The target is a VOC domain-containing protein, possibly a single domain of it.

Target sequence: MIKFAYTILYVQNVTKTVDFYEKAFGFTRKFIAPGNDYAELLVGETTLSFAAVALAKTNLKNGFIESNLEDKPFGIEIGFTTDNVIETIATAEKAGALIVENPKTKPWGQTVAYLRDPDGFLIEICTPMN

Starting nanobody (VHH), numbered sequentially along the chain: EVQLVESGGGLVQPGGSLRLSCAASGSTINSGYMAWYRQAPGKGRELVAGITRGDFERYADSVKGRFTISRDNAKNTLYLQMNSLRPEDTAVYYCAFLRRSTVDDKLKRYWGQGTLVTVSS

Modelled complex:
Amino acid sequence: MIKFAYTILYVQNVTKTVDFYEKAFGFTRKFIAPGNDYAELLVGETTLSFAAVALAKTNLKNGFIESNLEDKPFGIEIGFTTDNVIETIATAEKAGALIVENPKTKPWGQTVAYLRDPDGFLIEICTPMN
Amino acid sequence: EVQLVESGGGLVQPGGSLRLSCAASGSTINSGYMAWYRQAPGKGRELVAGITRGDFERYADSVKGRFTISRDNAKNTLYLQMNSLRPEDTAVYYCAFLRRSTVDDKLKRYWGQGTLVTVSS
């Protein structure tokens, strides 16, 4: 049986990235592993987690493209819902995020904004769908 | 308009140190992502170090442990402390600033003119 268990972001500094997600969005860490190379957030039914780039390189001999703010984001996004998009993106920006797209209300009524986290990953912040 | 002016480059012996400065005007440096890039002769421009508003620091592997990025918000200045310099560090060093423009509301990267660092015995 196959389950969707993890989304794992490869980051430079796991502890700093966890601190960002706690400050920006109020998430709680589930744990940070000894050695600070891997961590998980408590974020619902699946696990959002972070692995150090150095650790990931030991597992992937052919390598990977590292996320960064110097280049365009990868063609993937992490979506979070909130009732207050404006307040959420302001808090995230203070914590170190970059606002890519200011909040816009879509034709279907959802308000949507886009950020990049300090590692360069694309985040959508939006109101819930009813 | 954001303007960035680098200084502090020069000739230094291998093993030496330099401190680069990037004075910003037209915007506060804590409103976006600041970075140092370098371009060696015949090569593309590459990231050296970056710092976010929340003080997340990023370094190229080739400079980790030797270079330190920092900023002074009161002086609106970005710094690069370069220690244990090697001939391979010879390049023009550029300051860069990524932020949303207040004029057209687009995310833009602004560049300084560069400062030359030469590491040679």

All structures and effects described here were computed, and none comes from a binding measurement.

The first variant, T52W in CDR2, ranked far worse than the starting design. The binder's Thr52 had rested against Pro118 of the target, and with tryptophan there the complex could not be modelled reliably. A large indole may simply not fit where the small threonine sat.

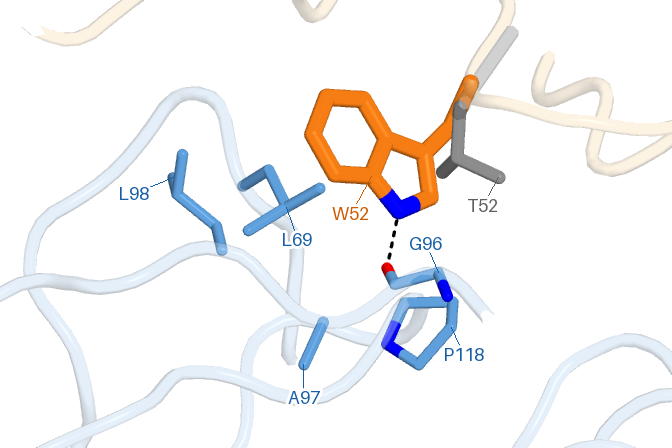
T52W near target Leu69, Gly96, Ala97, Leu98 and Pro118, with the old side chain in gray, the new one in orange and target residues in blue. Only one of the repeated predictions is pictured each time, with dashes for its possible hydrogen bonds; the discussion ignores those that don't recur across predictions.

D105Y in CDR3 also underperformed badly in silico. Asp105 had been hydrogen bonded to the target's Asn102. The mutation replaced a short, charged acceptor with a bulky ring, but no dependable binding geometry emerged, so the cause remained uncertain.

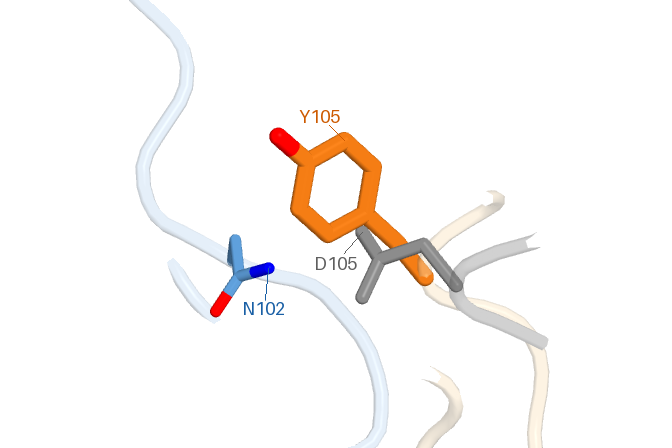
D105Y shown with target Asn102.

With R100Y, also in CDR3, predicted binding was greatly improved, and this variant became the working design. Arg100 had touched the target's Ile99 and hydrogen bonded to the backbone of Ile99 and Val100. Tyrosine gave up those bonds and lay against Ile99, Val100 and Asn102, while the binder's Asp105 gained a salt bridge to target Lys104. This strand probably offered more to a side chain that could cover its nonpolar surface than to a flexible, charged one.

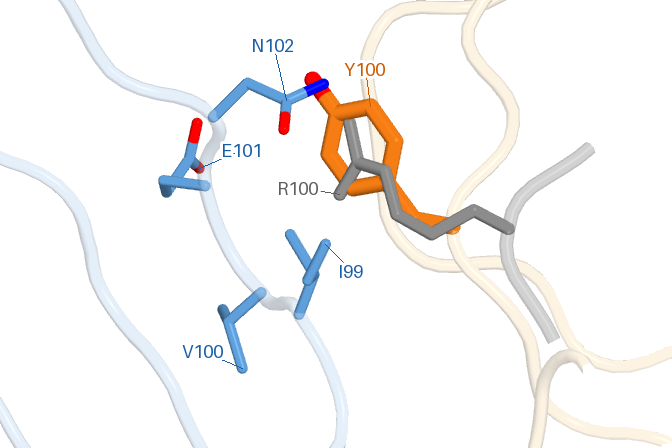
R100Y beside target Ile99, Val100, Glu101 and Asn102.

Y33W in CDR1 ranked worse than the working design. Tyr33 had contacted the target's Leu69 and Glu70 and hydrogen bonded to the latter, whereas tryptophan kept only Leu69. The binder's other links to Glu70 were reshuffled: Arg58 lost its salt bridge, Arg109 exchanged a backbone hydrogen bond for a salt bridge, and Tyr37 gained a hydrogen bond. The new arrangement apparently did not make up for the old one.

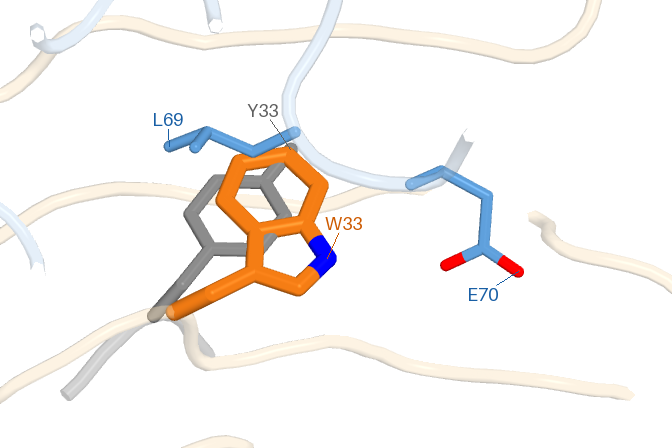
Y33W next to target Leu69 and Glu70.

R53S in CDR2 was expected to enhance affinity and was carried forward. Arg53 had lain against the target's Lys94, while serine hydrogen bonded to the backbone of Glu93, and the binder's Ser31 came into contact with Glu93 too. Removing a long positive side chain from beside a lysine plausibly let the binder settle closer to this helix.

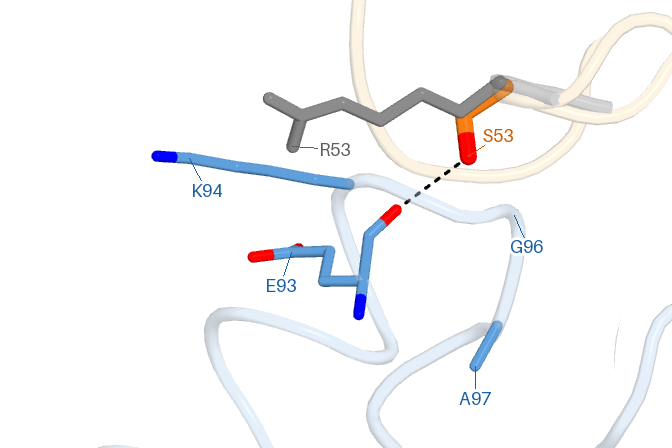
R53S with target Glu93, Lys94, Gly96 and Ala97.

Predicted binding was essentially unchanged by F56W in CDR2, so phenylalanine stayed. Phe56 had covered the target's Lys16, Thr17, Phe20 and Pro118. Tryptophan traded Phe20 for Asp119, and the binder's Arg58 lost touch with target Asn68. The patch seemed to accept either aromatic, with no benefit from the larger ring.

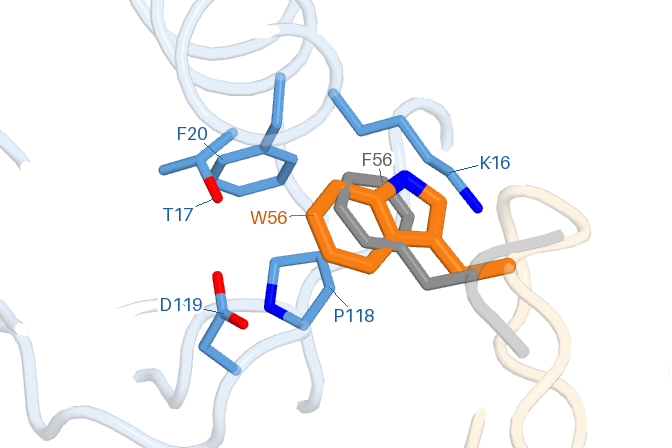
F56W among target Lys16, Thr17, Phe20, Pro118 and Asp119.

Y33F was predicted to destabilize the complex. Phenylalanine still leaned on the target's Leu69, but lost both the hydrogen bond and the side-chain packing that tyrosine had made with Glu70. Since the two residues differ only by a hydroxyl, this was good evidence that the group mattered in the model.

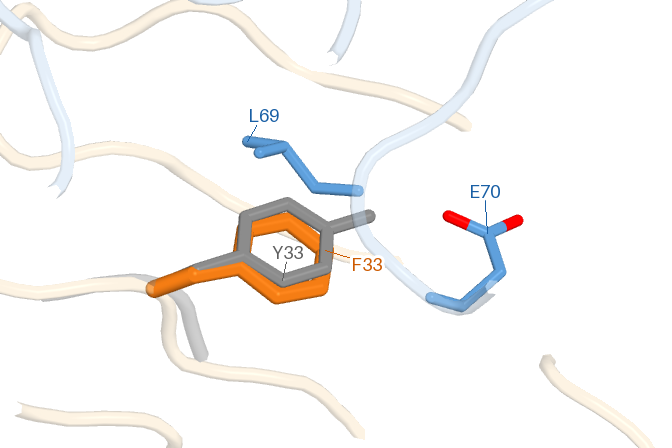
Y33F alongside target Leu69 and Glu70.

G54K in CDR2 ranked far below the working design. Gly54 had only grazed the target's Ala95 and Gly96, and the lysine variant could not be placed on the target with any certainty. There may have been no room for a side chain, or the loop may have needed a backbone conformation that glycine adopts easily.

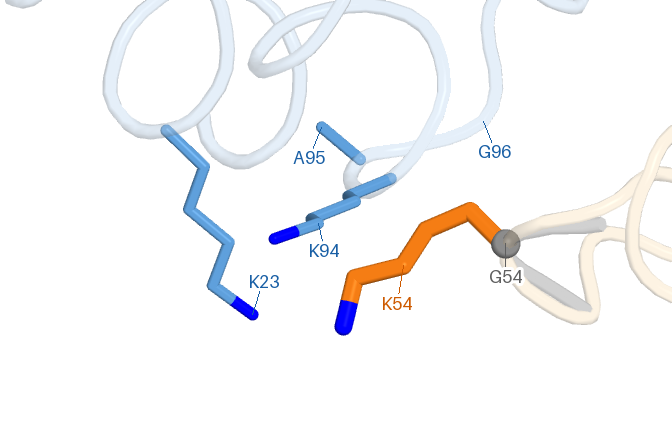
G54K laid onto the earlier design's pose, with target Lys23, Lys94, Ala95 and Gly96.

Y100S reduced predicted binding. In the working design, Tyr100 stretched along the target's Ile99, Val100, Glu101 and Asn102, but serine only brushed Ile99, Val100 and Asn102. The binder's Asp105 regained its hydrogen bond to Asn102, which apparently could not compensate for leaving the strand so poorly covered.

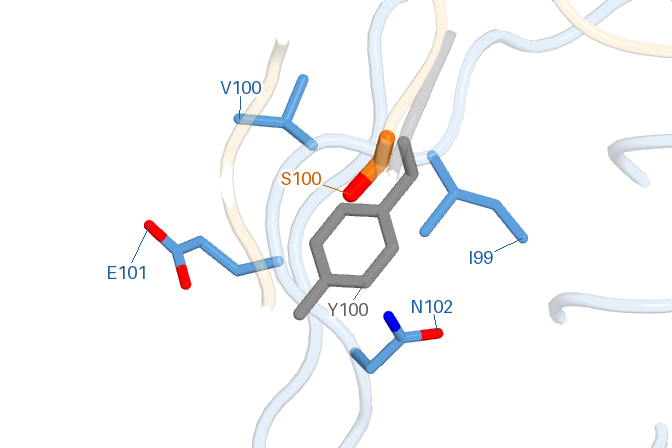
Y100S shown against target Ile99, Val100, Glu101 and Asn102.

S31T in CDR1 ranked about level with the working design and was not kept. Serine and threonine both rested on the target's Glu93, and the added methyl group found no new partner.

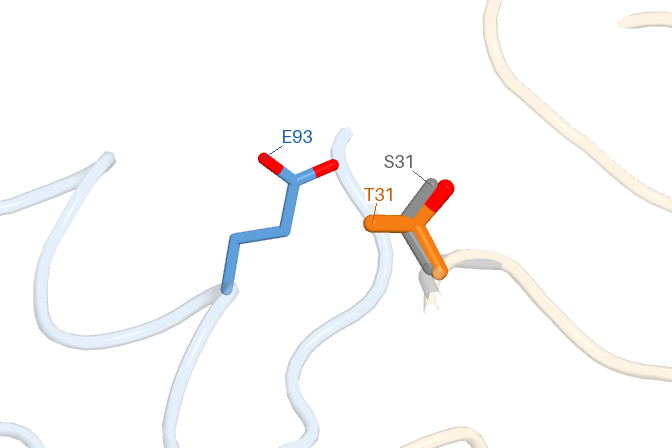
S31T beside target Glu93.

L107W in CDR3 was expected to reduce affinity sharply. Leu107 had contacted the target's Leu98, and tryptophan reached Val100 as well, while the binder's Ser31 came away from Glu93. The bulkier ring may have disturbed how the binder was seated, though these contacts alone did not explain so large a drop.

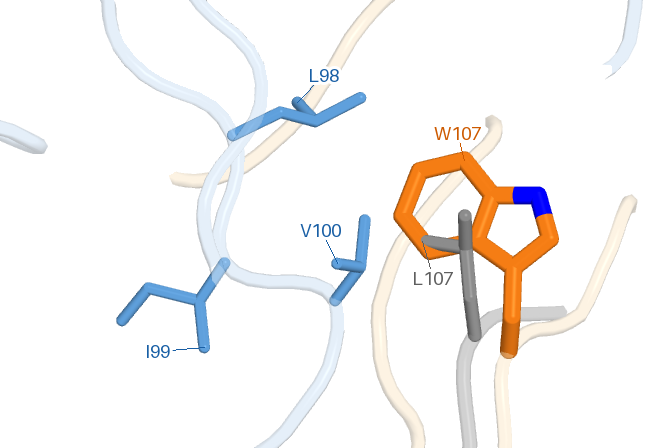
L107W near target Leu98, Ile99 and Val100.

R109N, another CDR3 mutation, was predicted to destabilize the complex severely. Arg109 had hydrogen bonded to the backbone of the target's Glu70, and the shorter asparagine made no lasting contact. The binder shifted on the target, and its Tyr100 no longer touched Glu101. Arginine's reach, and perhaps its charge near the glutamate, probably helped hold the orientation.

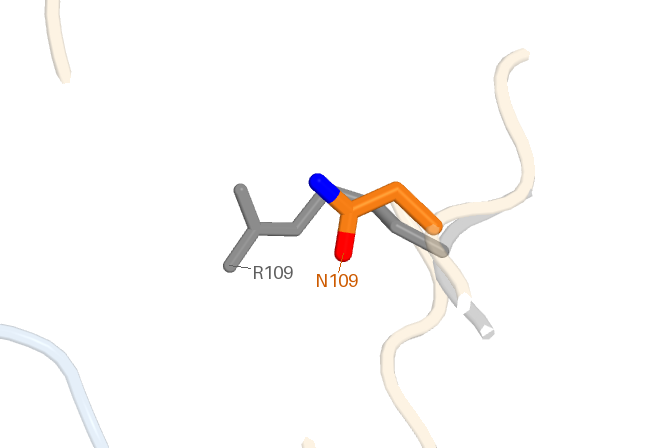
R109N with the old binder laid onto the new pose, where no target residue is close enough to be drawn.

G54D underperformed by a wide margin in silico. Where glycine had skimmed the target's Ala95 and Gly96, aspartate skimmed only Ala95. The binder's Arg109 gained a hydrogen bond to the Leu69 backbone, but its Ser31, Phe56 and Tyr100 parted from target Glu93, Phe20 and Glu101, respectively. With both charges faring so poorly here, a need for glycine's size or flexibility was the likelier explanation.

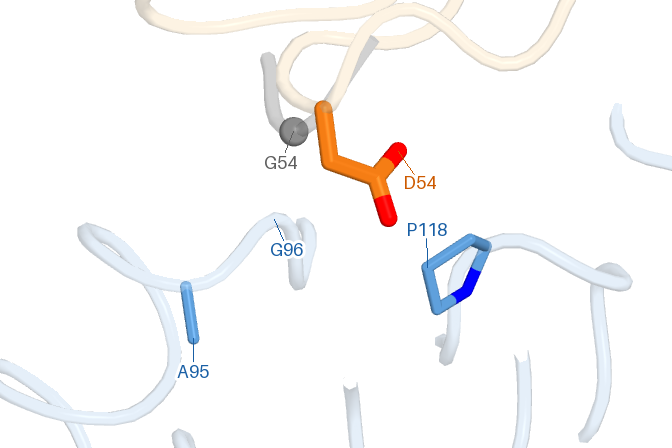
G54D with target Ala95, Gly96 and Pro118.

Predicted binding fell steeply with T52R. In place of threonine's contact with the target's Pro118, arginine lay on Gly96 and Leu98 and hydrogen bonded to the backbone of Gly96 and Ala97. The binder's Arg109 also gained a bond to the Leu69 backbone. However, its Ser31 and Ser53 both lost their hold on Glu93, and Tyr100 left Glu101. Together with the tryptophan result, this suggested that a large residue here disrupts the surrounding fit, even when it makes good local contacts.

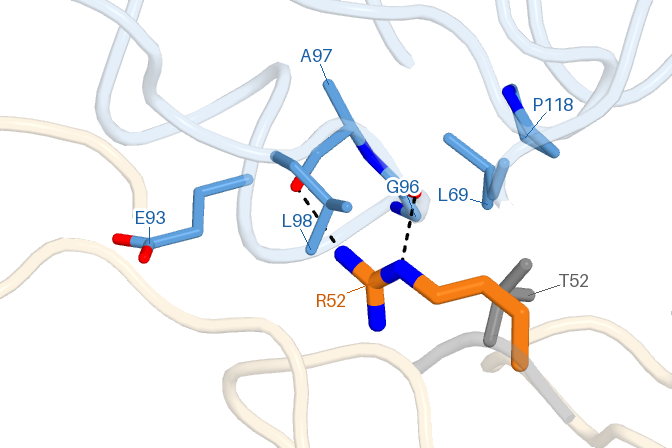
T52R among target Leu69, Glu93, Gly96, Ala97, Leu98 and Pro118.

Y100L outperformed the working design in silico and replaced it. Leucine kept tyrosine's contacts with the target's Ile99, Val100 and Glu101 but not Asn102, which again hydrogen bonded to the binder's Asp105. The binder's Leu107 also reached target Val100. Serine had restored the same hydrogen bond yet ranked worse, so leucine's advantage probably lay in covering the strand while leaving room for its neighbours.

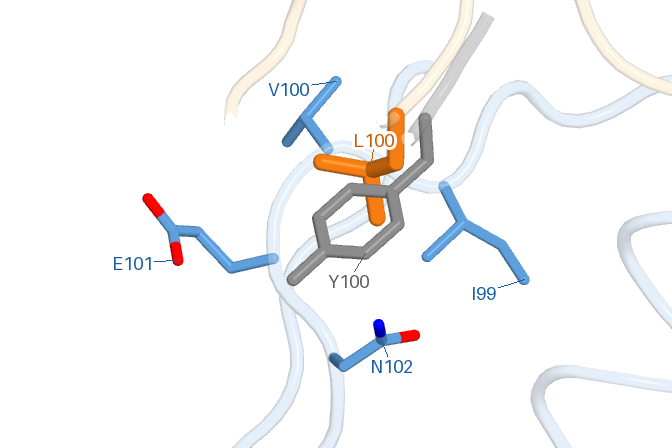
Y100L along target Ile99, Val100, Glu101 and Asn102.

Y33K ranked far worse. Lysine kept the contact with the target's Leu69 and replaced tyrosine's hydrogen bond to Glu70 with a salt bridge. As with tryptophan, the binder's Arg58 lost its own salt bridge to Glu70, Arg109 switched from the backbone bond to a salt bridge, and Tyr37 gained a hydrogen bond. The binder's Asp105 also ended up near the like-charged target Glu101. A further positive charge seemed to compete for an already well-partnered glutamate, at the cost of the ring and its hydroxyl.

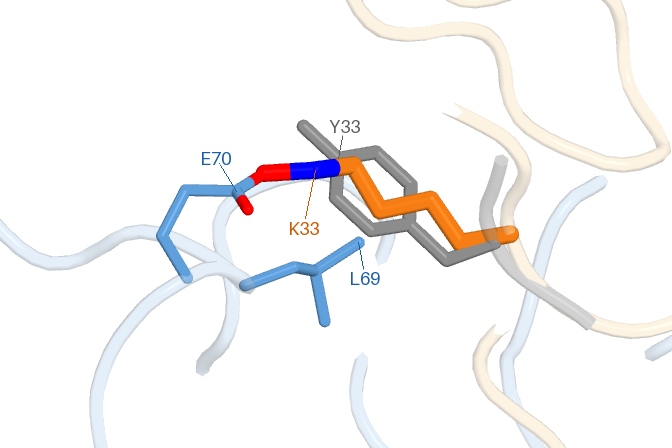
Y33K with target Leu69 and Glu70.

L98R in CDR3 was expected to reduce affinity greatly. The binder's Leu98 had made a hydrophobic contact with the target's own Leu98. Arginine instead hydrogen bonded to the backbone of target Leu69 and sat close to target Arg116, while the binder's Ser31 lost contact with Glu93. Lost nonpolar packing and repulsion between the arginines probably both contributed.

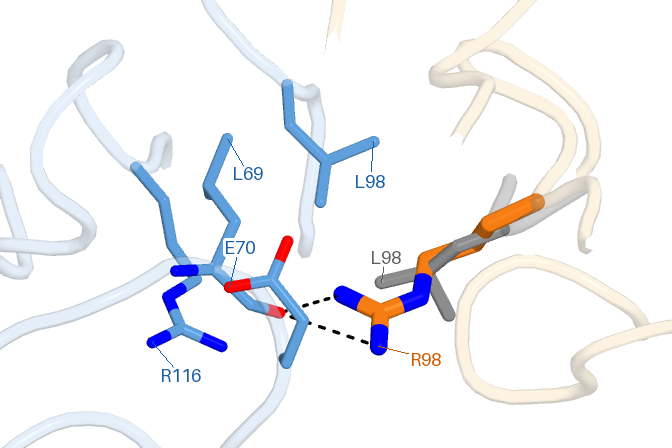
L98R near target Leu69, Glu70, Leu98 and Arg116.

The best design overall carried R53S/R100L, with position 100 having passed through tyrosine. It ranked far better than the starting nanobody, and its interface was predicted with confidence.

Final sequence: EVQLVESGGGLVQPGGSLRLSCAASGSTINSGYMAWYRQAPGKGRELVAGITSGDFERYADSVKGRFTISRDNAKNTLYLQMNSLRPEDTAVYYCAFLRLSTVDDKLKRYWGQGTLVTVSS

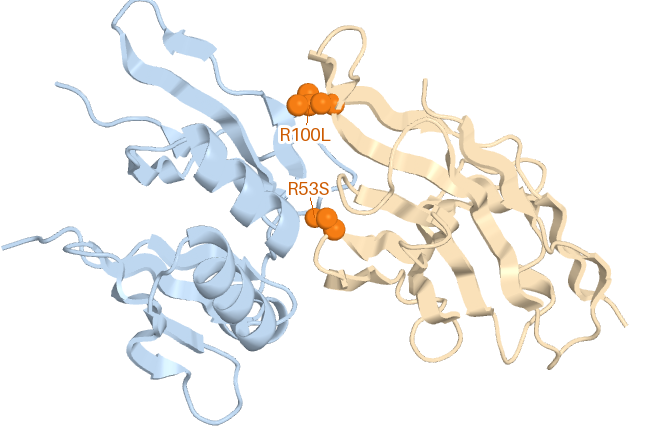
The whole final complex, with the target in pale blue, the binder in pale orange and the side chains that differ from the start as orange spheres.

For this target, the predictions favor hydrophobic cover for the strand from Leu98 to Glu101, supplied by binder leucines at 98, 100 and 107. At 100, leucine did best and tyrosine beat both arginine and serine. Next to it, the short Asp105 provides a hydrogen bond to target Asn102.

Around the target's Glu70, they favor a particular polar arrangement: the hydroxyl of binder Tyr33, a salt bridge from Arg58 and a backbone hydrogen bond from the long Arg109, with framework Leu47 alongside. In CDR2, they favor small residues, namely Thr52 against target Gly96 and Pro118, Ser53 at the Glu93 backbone and glycine at 54. These are followed by an aromatic at 56 for the patch around target Lys16 and Pro118. Binder position 31 accepts serine or threonine.

The changes to avoid, by these predictions, are extra bulk at 52, 105 or 107, a charged side chain in place of Gly54, replacing Tyr33, shortening Arg109, and placing positive charge beside the target's Lys94 or Arg116. A new hydrogen bond or salt bridge was generally not worth having when it displaced contacts elsewhere in the modelled interface.